Reading an antibody interface one variant at a time

The target is a DUF4170 domain-containing protein from Acetobacteraceae: MPDNSYPQLHFIWGGVFTDASFSTLEPGTEESYGPYHDAKTADRVWNEKARRNIDIANHRLFVISVPRPGGAKAG

The starting binder is an antibody Fv: VH: EVQLQQSGAELVKPGSSVKISCKTSGDDFDLYNINWVKQSHGKSLEWIGNIIGYDDTTRYNQKFKGKATLTVDKSSSTAYIQLNSLTSEDSAVYYCARIELPGSNPGSPFKIYWGQGTTLTVSS VL: DIVMTQSPASLSASVGDTVTITCRASEFIGISLTWYQQKQGGSPQLLVYAASILADAVPSRFSGSGSGTQFSLKINRLQPEDFGTYYCQHQYGRRRAFGGGTKLEIK

Computed backbone of the complex, before any changes:
Amino acid sequence: MPDNSYPQLHFIWGGVFTDASFSTLEPGTEESYGPYHDAKTADRVWNEKARRNIDIANHRLFVISVPRPGGAKAG
Amino acid sequence: EVQLQQSGAELVKPGSSVKISCKTSGDDFDLYNINWVKQSHGKSLEWIGNIIGYDDTTRYNQKFKGKATLTVDKSSSTAYIQLNSLTSEDSAVYYCARIELPGSNPGSPFKIYWGQGTTLTVSS
Amino acid sequence: DIVMTQSPASLSASVGDTVTITCRASEFIGISLTWYQQKQGGSPQLLVYAASILADAVPSRFSGSGSGTQFSLKINRLQPEDFGTYYCQHQYGRRRAFGGGTKLEIK
């Protein structure tokens, strides 16, 4: 994978999925959190929110990180 | 590797109480929950409830409310089930099962680890 | 409560056979369905989760399918070590229930 040192935005997204590829959510179960500007904060929030549903194998929350638009390369 | 070690078999009288322990490896009790399952006659499985290690939140199957009490001792990494007012209907094998929080990416597996089971015999 | 009905309750099959075990939920459960294998003298072990995802180290001759209320576990080219009892369990909402189990005997 290319080295990407640009600043990142982090989102947490998921819920109860209806497919094994984790692409489609059961209506009414969608959760989203963010944006967060640092990965450590995103990881803490993810842990807090995901632990509520540990024993539901198709409940998942994912961290999605993207390059921040208009950001300068981290130096 | 994760290992769950349950306390030994129990032979008890009707009307008494028993407390079964489930000791797990690791010190990060906040990242998983412990489920308890009853197996009657070597076949029927029933979910009793679970306890979340982070805040001791419990959830019970309605059938077992008042019968079972789930607790944890984080300092010893041990979960407990207490069964009260025992009758012959409570004779069964009791399992604990540890479910871990999966990672934050799509490829993270669902993981569950089982104890060896504890045989409870309530003899009249 | 959501009732899980497994069939058959027992079956006998020969090494090399293909077998299918079914599980029906009394209400919609999406893909919130796990399969466990319990060998004689052992604890249940995770086999399939989310209806169709194989757990780690489970041989590819096992496959799960289904969604909604109808689910199947298929075992291809049955091996002697597959002997035991298979359970489905739903994880929908706040409740959990197991099916009655299917005892698989090798002849």

The site combines a helix bearing W46, A50 and R51, a loop from I54 to N58, a strand from R60 to V63, and an outlying stretch from F17 to E26. Heavy-chain CDR-H3 spans the helix and strand, while the light chain covers the outlying stretch and shares the loop. Binder residues are marked heavy-chain or light-chain, numbered sequentially along each chain, and unmarked residues are the target's. Every structure and outcome here is a prediction, with no experiment behind it.

If heavy-chain G103A and light-chain I53R are introduced, predicted binding stays about the same. The alanine only brushes W46, as the glycine does. The arginine keeps the isoleucine's contacts with A20 and F22 and adds a hydrogen bond to the A20 backbone, with no evident payoff. The starting design remains the current lead.

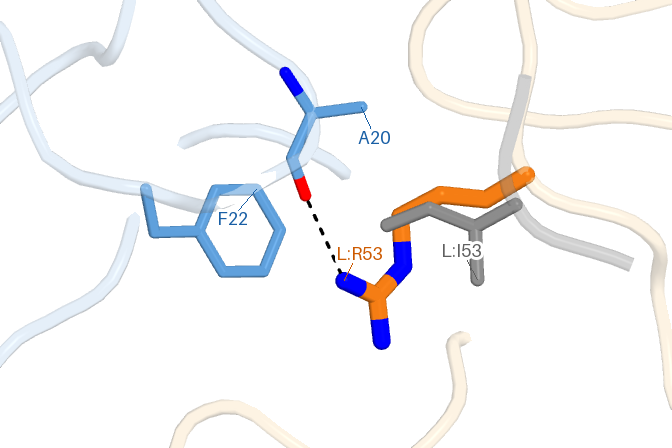
Light-chain I53R beside target A20 and F22, with the old side chain gray, the new one orange and target residues blue. Throughout, dashed lines are the polar contacts of just the one model drawn; the text follows the consensus of the predictions, so the two can differ.

Following light-chain I53F/Y92F, the modelled complex shows greatly impaired binding. Light-chain F53 still lies against A20 and F22. Light-chain F92 stays beside E26 but lacks the hydroxyl that hydrogen-bonds to it. Leaving a carboxylate without its partner is a plausible cause, though the substitutions are not tested separately.

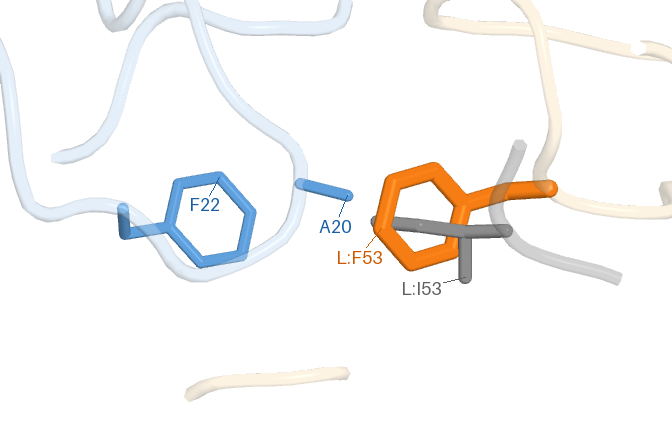
Light-chain I53F with target A20 and F22.

For light-chain I31S/S32N, the predicted consequence for complex formation is no real difference. The new serine trades the isoleucine's packing against F17, T18, D19 and N58 for a hydrogen bond to the A20 backbone. The asparagine touches N58 without the old hydrogen bond. This edge seems able to exchange one kind of contact for another.

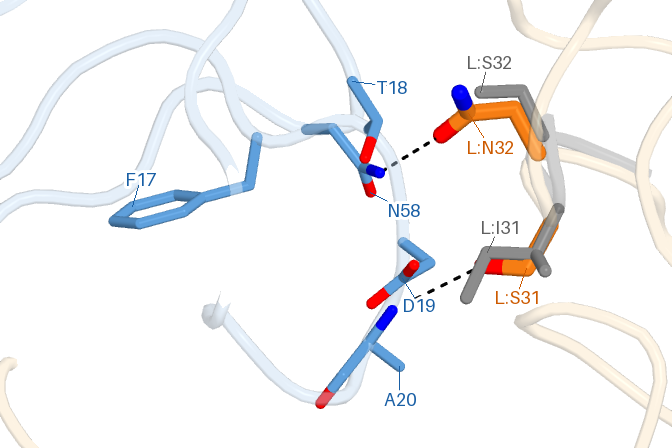
Light-chain I31S/S32N near target F17 to A20 and N58, with the old binder overlaid on the new pose.

According to the prediction, the heavy-chain I99W/N105L variant binds much like the current lead. The tryptophan, despite its size, only skims I54 and gives up the isoleucine's D55 contact. The leucine's backbone gains a hydrogen bond to R60 while heavy-chain S108 loses one, so the changes may cancel.

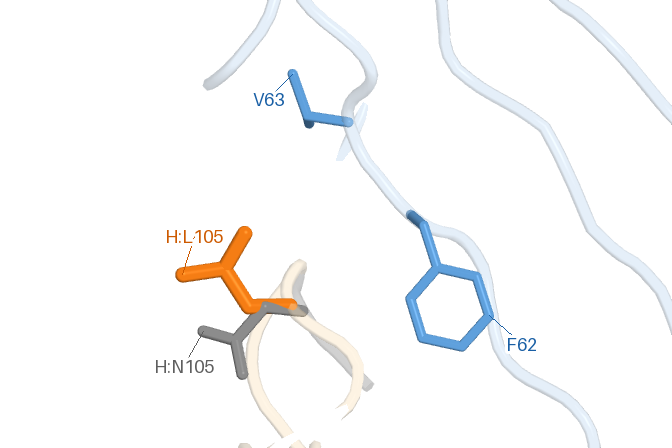
Heavy-chain N105L with target F62 and V63.

Relative to the current lead, heavy-chain P102V with light-chain S32D is predicted to disfavor complex formation. The aspartate keeps the hydrogen bond to N58 and also touches A57. The valine, however, loses the proline's packing against R60, and heavy-chain S108 lets go of R60 too. The proline ring may help hold CDR-H3 against the strand.

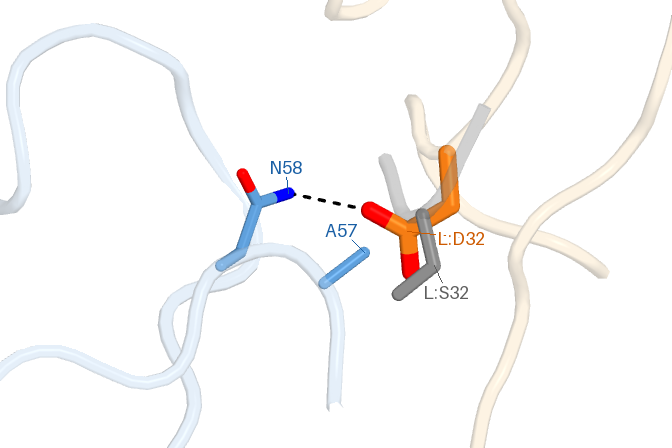
Light-chain S32D with target A57 and N58.

With heavy-chain I52L/S104P in place, the binder outperforms the current lead in the prediction. The leucine settles against I54 and D55, where the isoleucine merely grazes R51. The proline retains the serine's packing with W46 and V63 and its backbone hydrogen bond to V63. Around it, the backbones of heavy-chain G103 and N105 now bond to R60, and heavy-chain P106 reaches F22. Proline restricts backbone rotation and may fix the loop in a useful shape, although either substitution could be responsible. This becomes the current lead.

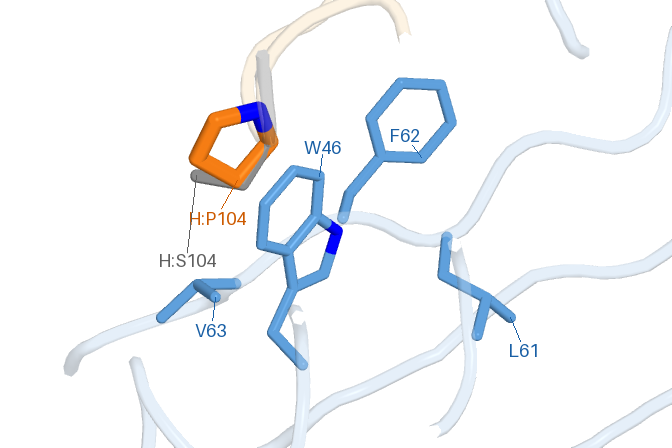
Heavy-chain S104P with target W46, L61, F62 and V63.

If heavy-chain L52M/P106Y is introduced, binding is expected to weaken sharply. The methionine makes only glancing contacts in place of the leucine's packing. The tyrosine keeps F62, leaves F22, and reaches R60 and the L61 backbone. Meanwhile heavy-chain P102 and G103 lose R60, and heavy-chain P104 loses its bond to V63. The larger ring apparently makes its contacts at the expense of the rest of the loop.

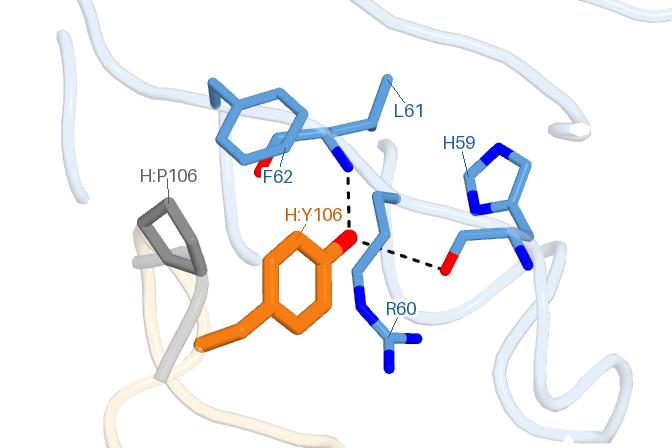
Heavy-chain P106Y near target H59 to F62, with the old binder overlaid on the new pose.

Following heavy-chain L52I/L101F, predicted binding is severely impaired. Restoring the isoleucine forfeits the contacts with I54 and D55. The phenylalanine meets the same W46, A50, R51 and I54 as the leucine it replaces, yet heavy-chain P104 comes away from V63. I suspect the rigid ring fits this hydrophobic patch poorly and displaces the loop.

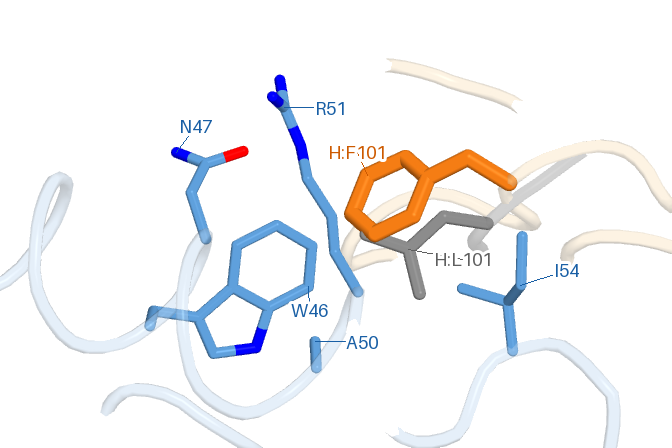
Heavy-chain L101F with target W46, N47, A50, R51 and I54.

For heavy-chain L52H/S108E, the computed result is essentially no change in binding. The histidine keeps D55 and exchanges the I54 contact for a hydrogen bond to the R52 backbone. The glutamate bonds to R60, which the serine only brushes, but the bond involves backbone and is not a salt bridge.

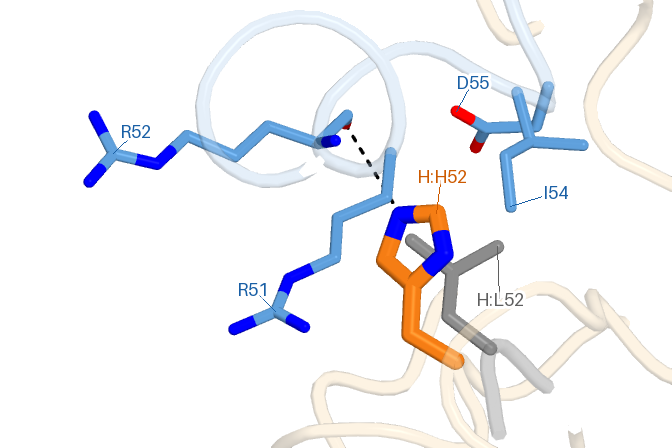
Heavy-chain L52H with target R51, R52, I54 and D55.

According to the prediction, the variant with heavy-chain N105G and light-chain G93D binds worse than the current lead. The new glycine loses the backbone bond to R60, as does heavy-chain G103, which would fit a floppier loop. The aspartate finds no lasting contact, whereas the glycine it replaces sits lightly against D55, I56 and A57. A negative charge so near D55 may also be unwelcome.

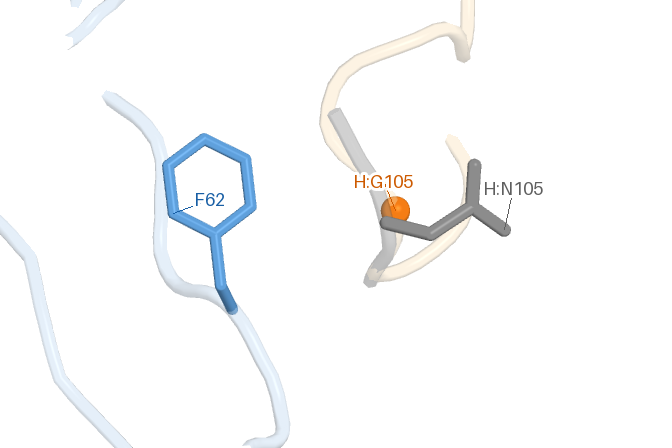
Heavy-chain N105G with target F62.

Relative to the current lead, heavy-chain P102N/G103K is predicted to strongly disfavor complex formation. The variant cannot be placed reliably on the target, so there are no new contacts to read. Both original residues engage R60. Removing the proline's constraint and bringing a lysine near that arginine could each do harm.

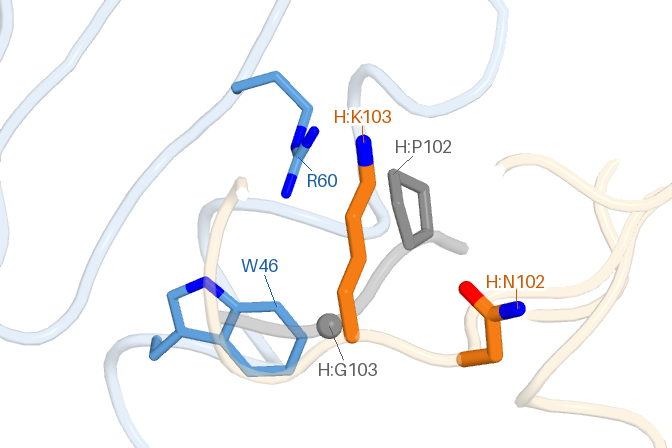
Heavy-chain P102N/G103K near target W46 and R60, with the variant overlaid on the earlier pose.

With heavy-chain Y54F and light-chain I31D in place, the binder matches the current lead in predicted binding. The phenylalanine loses R52 but stays against R51, suggesting that the hydroxyl is dispensable. The aspartate gives up T18 and N58, keeps D19 and bonds to the A20 backbone, much as serine does at this position.

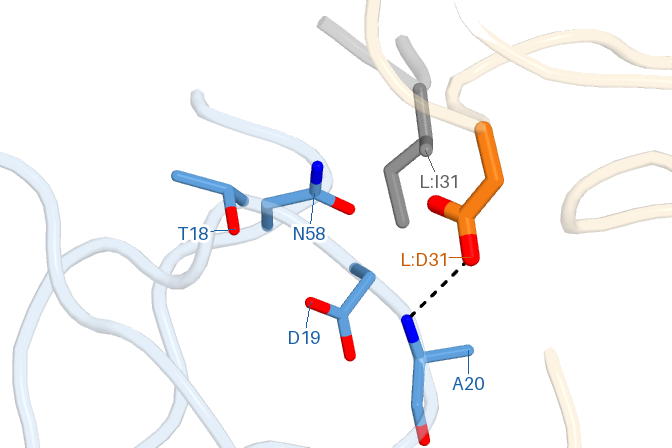
Light-chain I31D with target T18, D19, A20 and N58.

If heavy-chain Y54Q/P106L is introduced, modelled binding weakens. The glutamine touches R51 and hydrogen-bonds to it but loses R52, while the leucine preserves the proline's contacts with F22 and F62. Heavy-chain L52 also shifts from I54 and D55 toward R51. The cost may lie in losing an aromatic face against arginine, or in losing proline's stiffness.

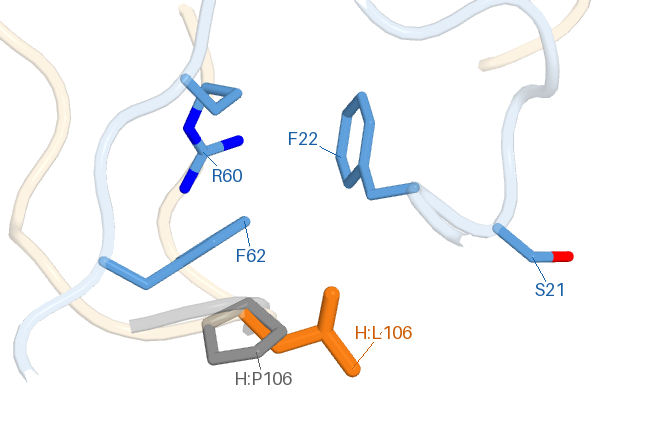
Heavy-chain P106L with target S21, F22, R60 and F62.

Following heavy-chain L31N/N105Y, the complex shows improved binding in the prediction. The leucine hardly reaches N47 and I54, whereas the new asparagine hydrogen-bonds to N47, a natural pairing of amides. The tyrosine keeps the backbone bond to R60. The N47 bond is the visible gain, though the tyrosine may contribute too. Both substitutions carry forward into the current lead.

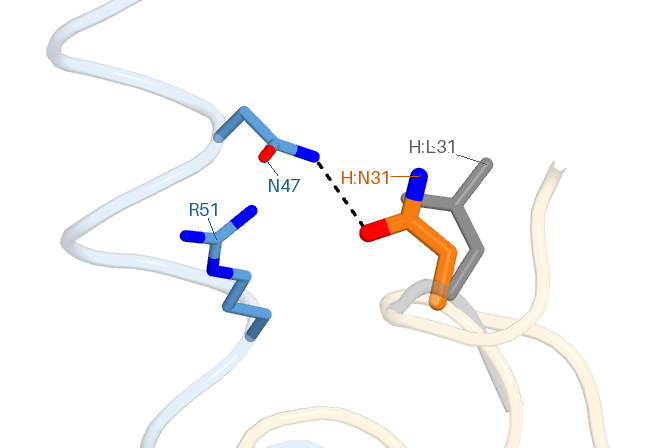
Heavy-chain L31N with target N47 and R51.

For heavy-chain L101Y with light-chain S32W, the predicted effect on complex formation is a large loss. The tyrosine keeps W46, A50 and I54 and bonds to the L61 backbone, but drops R51. The tryptophan leans on N58 without the serine's hydrogen bond, and heavy-chain N50 loses its bond to D55. Since asparagine at light-chain 32 also forgoes the N58 bond without evident harm, excess bulk at either site seems the likelier explanation.

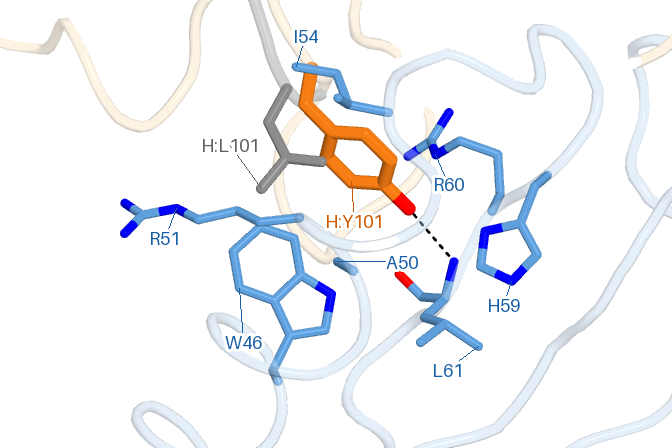
Heavy-chain L101Y with target W46, A50, R51, I54 and H59 to L61.

According to the prediction, the heavy-chain Y54I/G103I variant binds far worse than the current lead. The first isoleucine still touches R51, though without an aromatic face. The second loses the glycine's backbone bond to R60 and only grazes W46. Alanine is tolerated at heavy-chain 103 in the starting design, so a larger, branched side chain may be more than this turn can take.

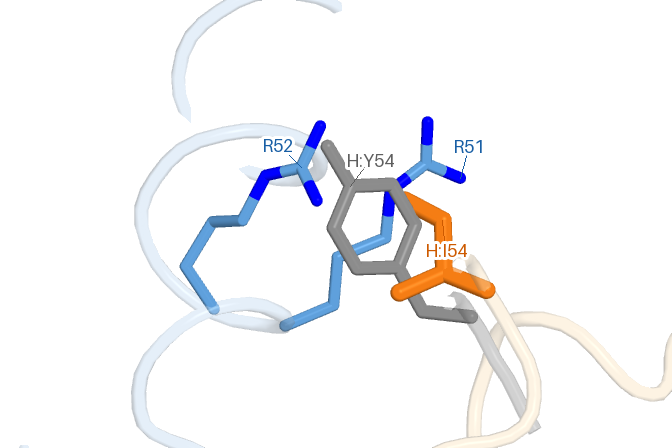
Heavy-chain Y54I with target R51 and R52.

Relative to the current lead, light-chain I31L/Y92N is predicted to disfavor complex formation heavily. The leucine keeps T18 but loses D19 and A20. The asparagine, apparently too short to bond to E26, only brushes I56. Light-chain 31 accepts other substitutions, and both variants that remove the tyrosine fare badly, so suspicion falls on the lost E26 bond.

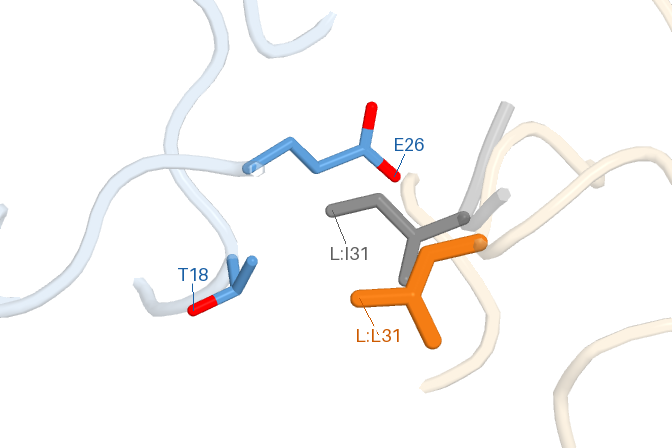
Light-chain I31L with target T18 and E26, with the old binder overlaid on the new pose.

With heavy-chain N50D/L52M in place, predicted binding is level with the current lead. The aspartate replaces a hydrogen bond to D55 with a like charge close by, and the methionine holds I54 but not D55. The contacts do not explain why this costs so little. The result does suggest that P106Y is the more damaging half of heavy-chain L52M/P106Y.

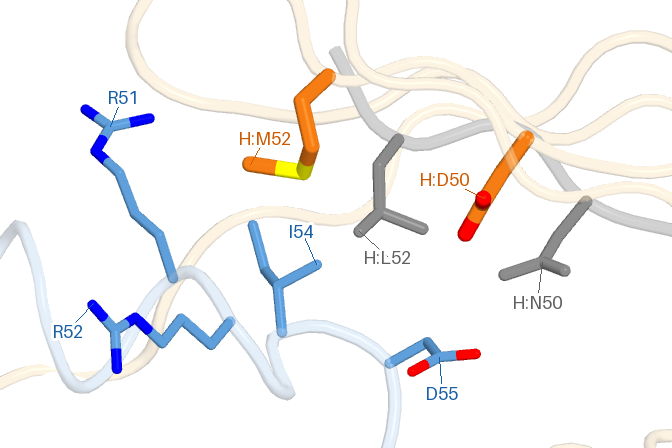
Heavy-chain N50D/L52M with target R51, R52, I54 and D55.

The best design overall carries heavy-chain L31N/I52L/S104P/N105Y and the original light chain. It is predicted to bind far better than the start, with a confidently modelled interface. Its sequence is: VH: EVQLQQSGAELVKPGSSVKISCKTSGDDFDNYNINWVKQSHGKSLEWIGNILGYDDTTRYNQKFKGKATLTVDKSSSTAYIQLNSLTSEDSAVYYCARIELPGPYPGSPFKIYWGQGTTLTVSS VL: DIVMTQSPASLSASVGDTVTITCRASEFIGISLTWYQQKQGGSPQLLVYAASILADAVPSRFSGSGSGTQFSLKINRLQPEDFGTYYCQHQYGRRRAFGGGTKLEIK

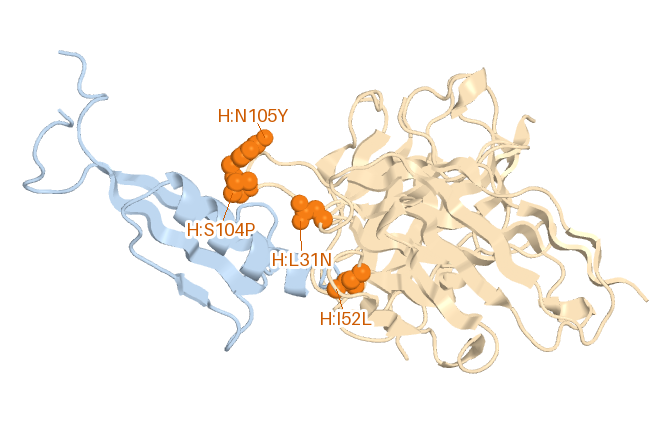
The final complex, with the target pale blue, the binder pale orange and side chains that differ from the start as orange spheres.

The predictions favor a firmly shaped CDR-H3 laid along the target's strand, bearing in mind that every substitution is judged as part of a pair. That means leucine at heavy-chain 101 against W46, A50, R51 and I54, prolines at heavy-chain 102, 104 and 106, and a very small residue at heavy-chain 103, with backbone hydrogen bonds to R60 and V63. Around that core, they favor an amide at heavy-chain 31 for N47, leucine at heavy-chain 52 for I54 and D55 (histidine or methionine can serve), an aromatic ring at heavy-chain 54 for R51, and tyrosine at light-chain 92 for E26. In the final model, light-chain G93 bonds backbone to backbone with A57, while light-chain R94 and R96 engage D55, the former through a salt bridge.

Light-chain 31 and 53 look more forgiving. The changes to avoid, on these predictions, are aromatics at heavy-chain 101, bulk at heavy-chain 103 or light-chain 32, aspartate at light-chain 93, loss of the E26 hydrogen bond, and anything that loosens CDR-H3, even when the new side chain makes a hydrogen bond of its own.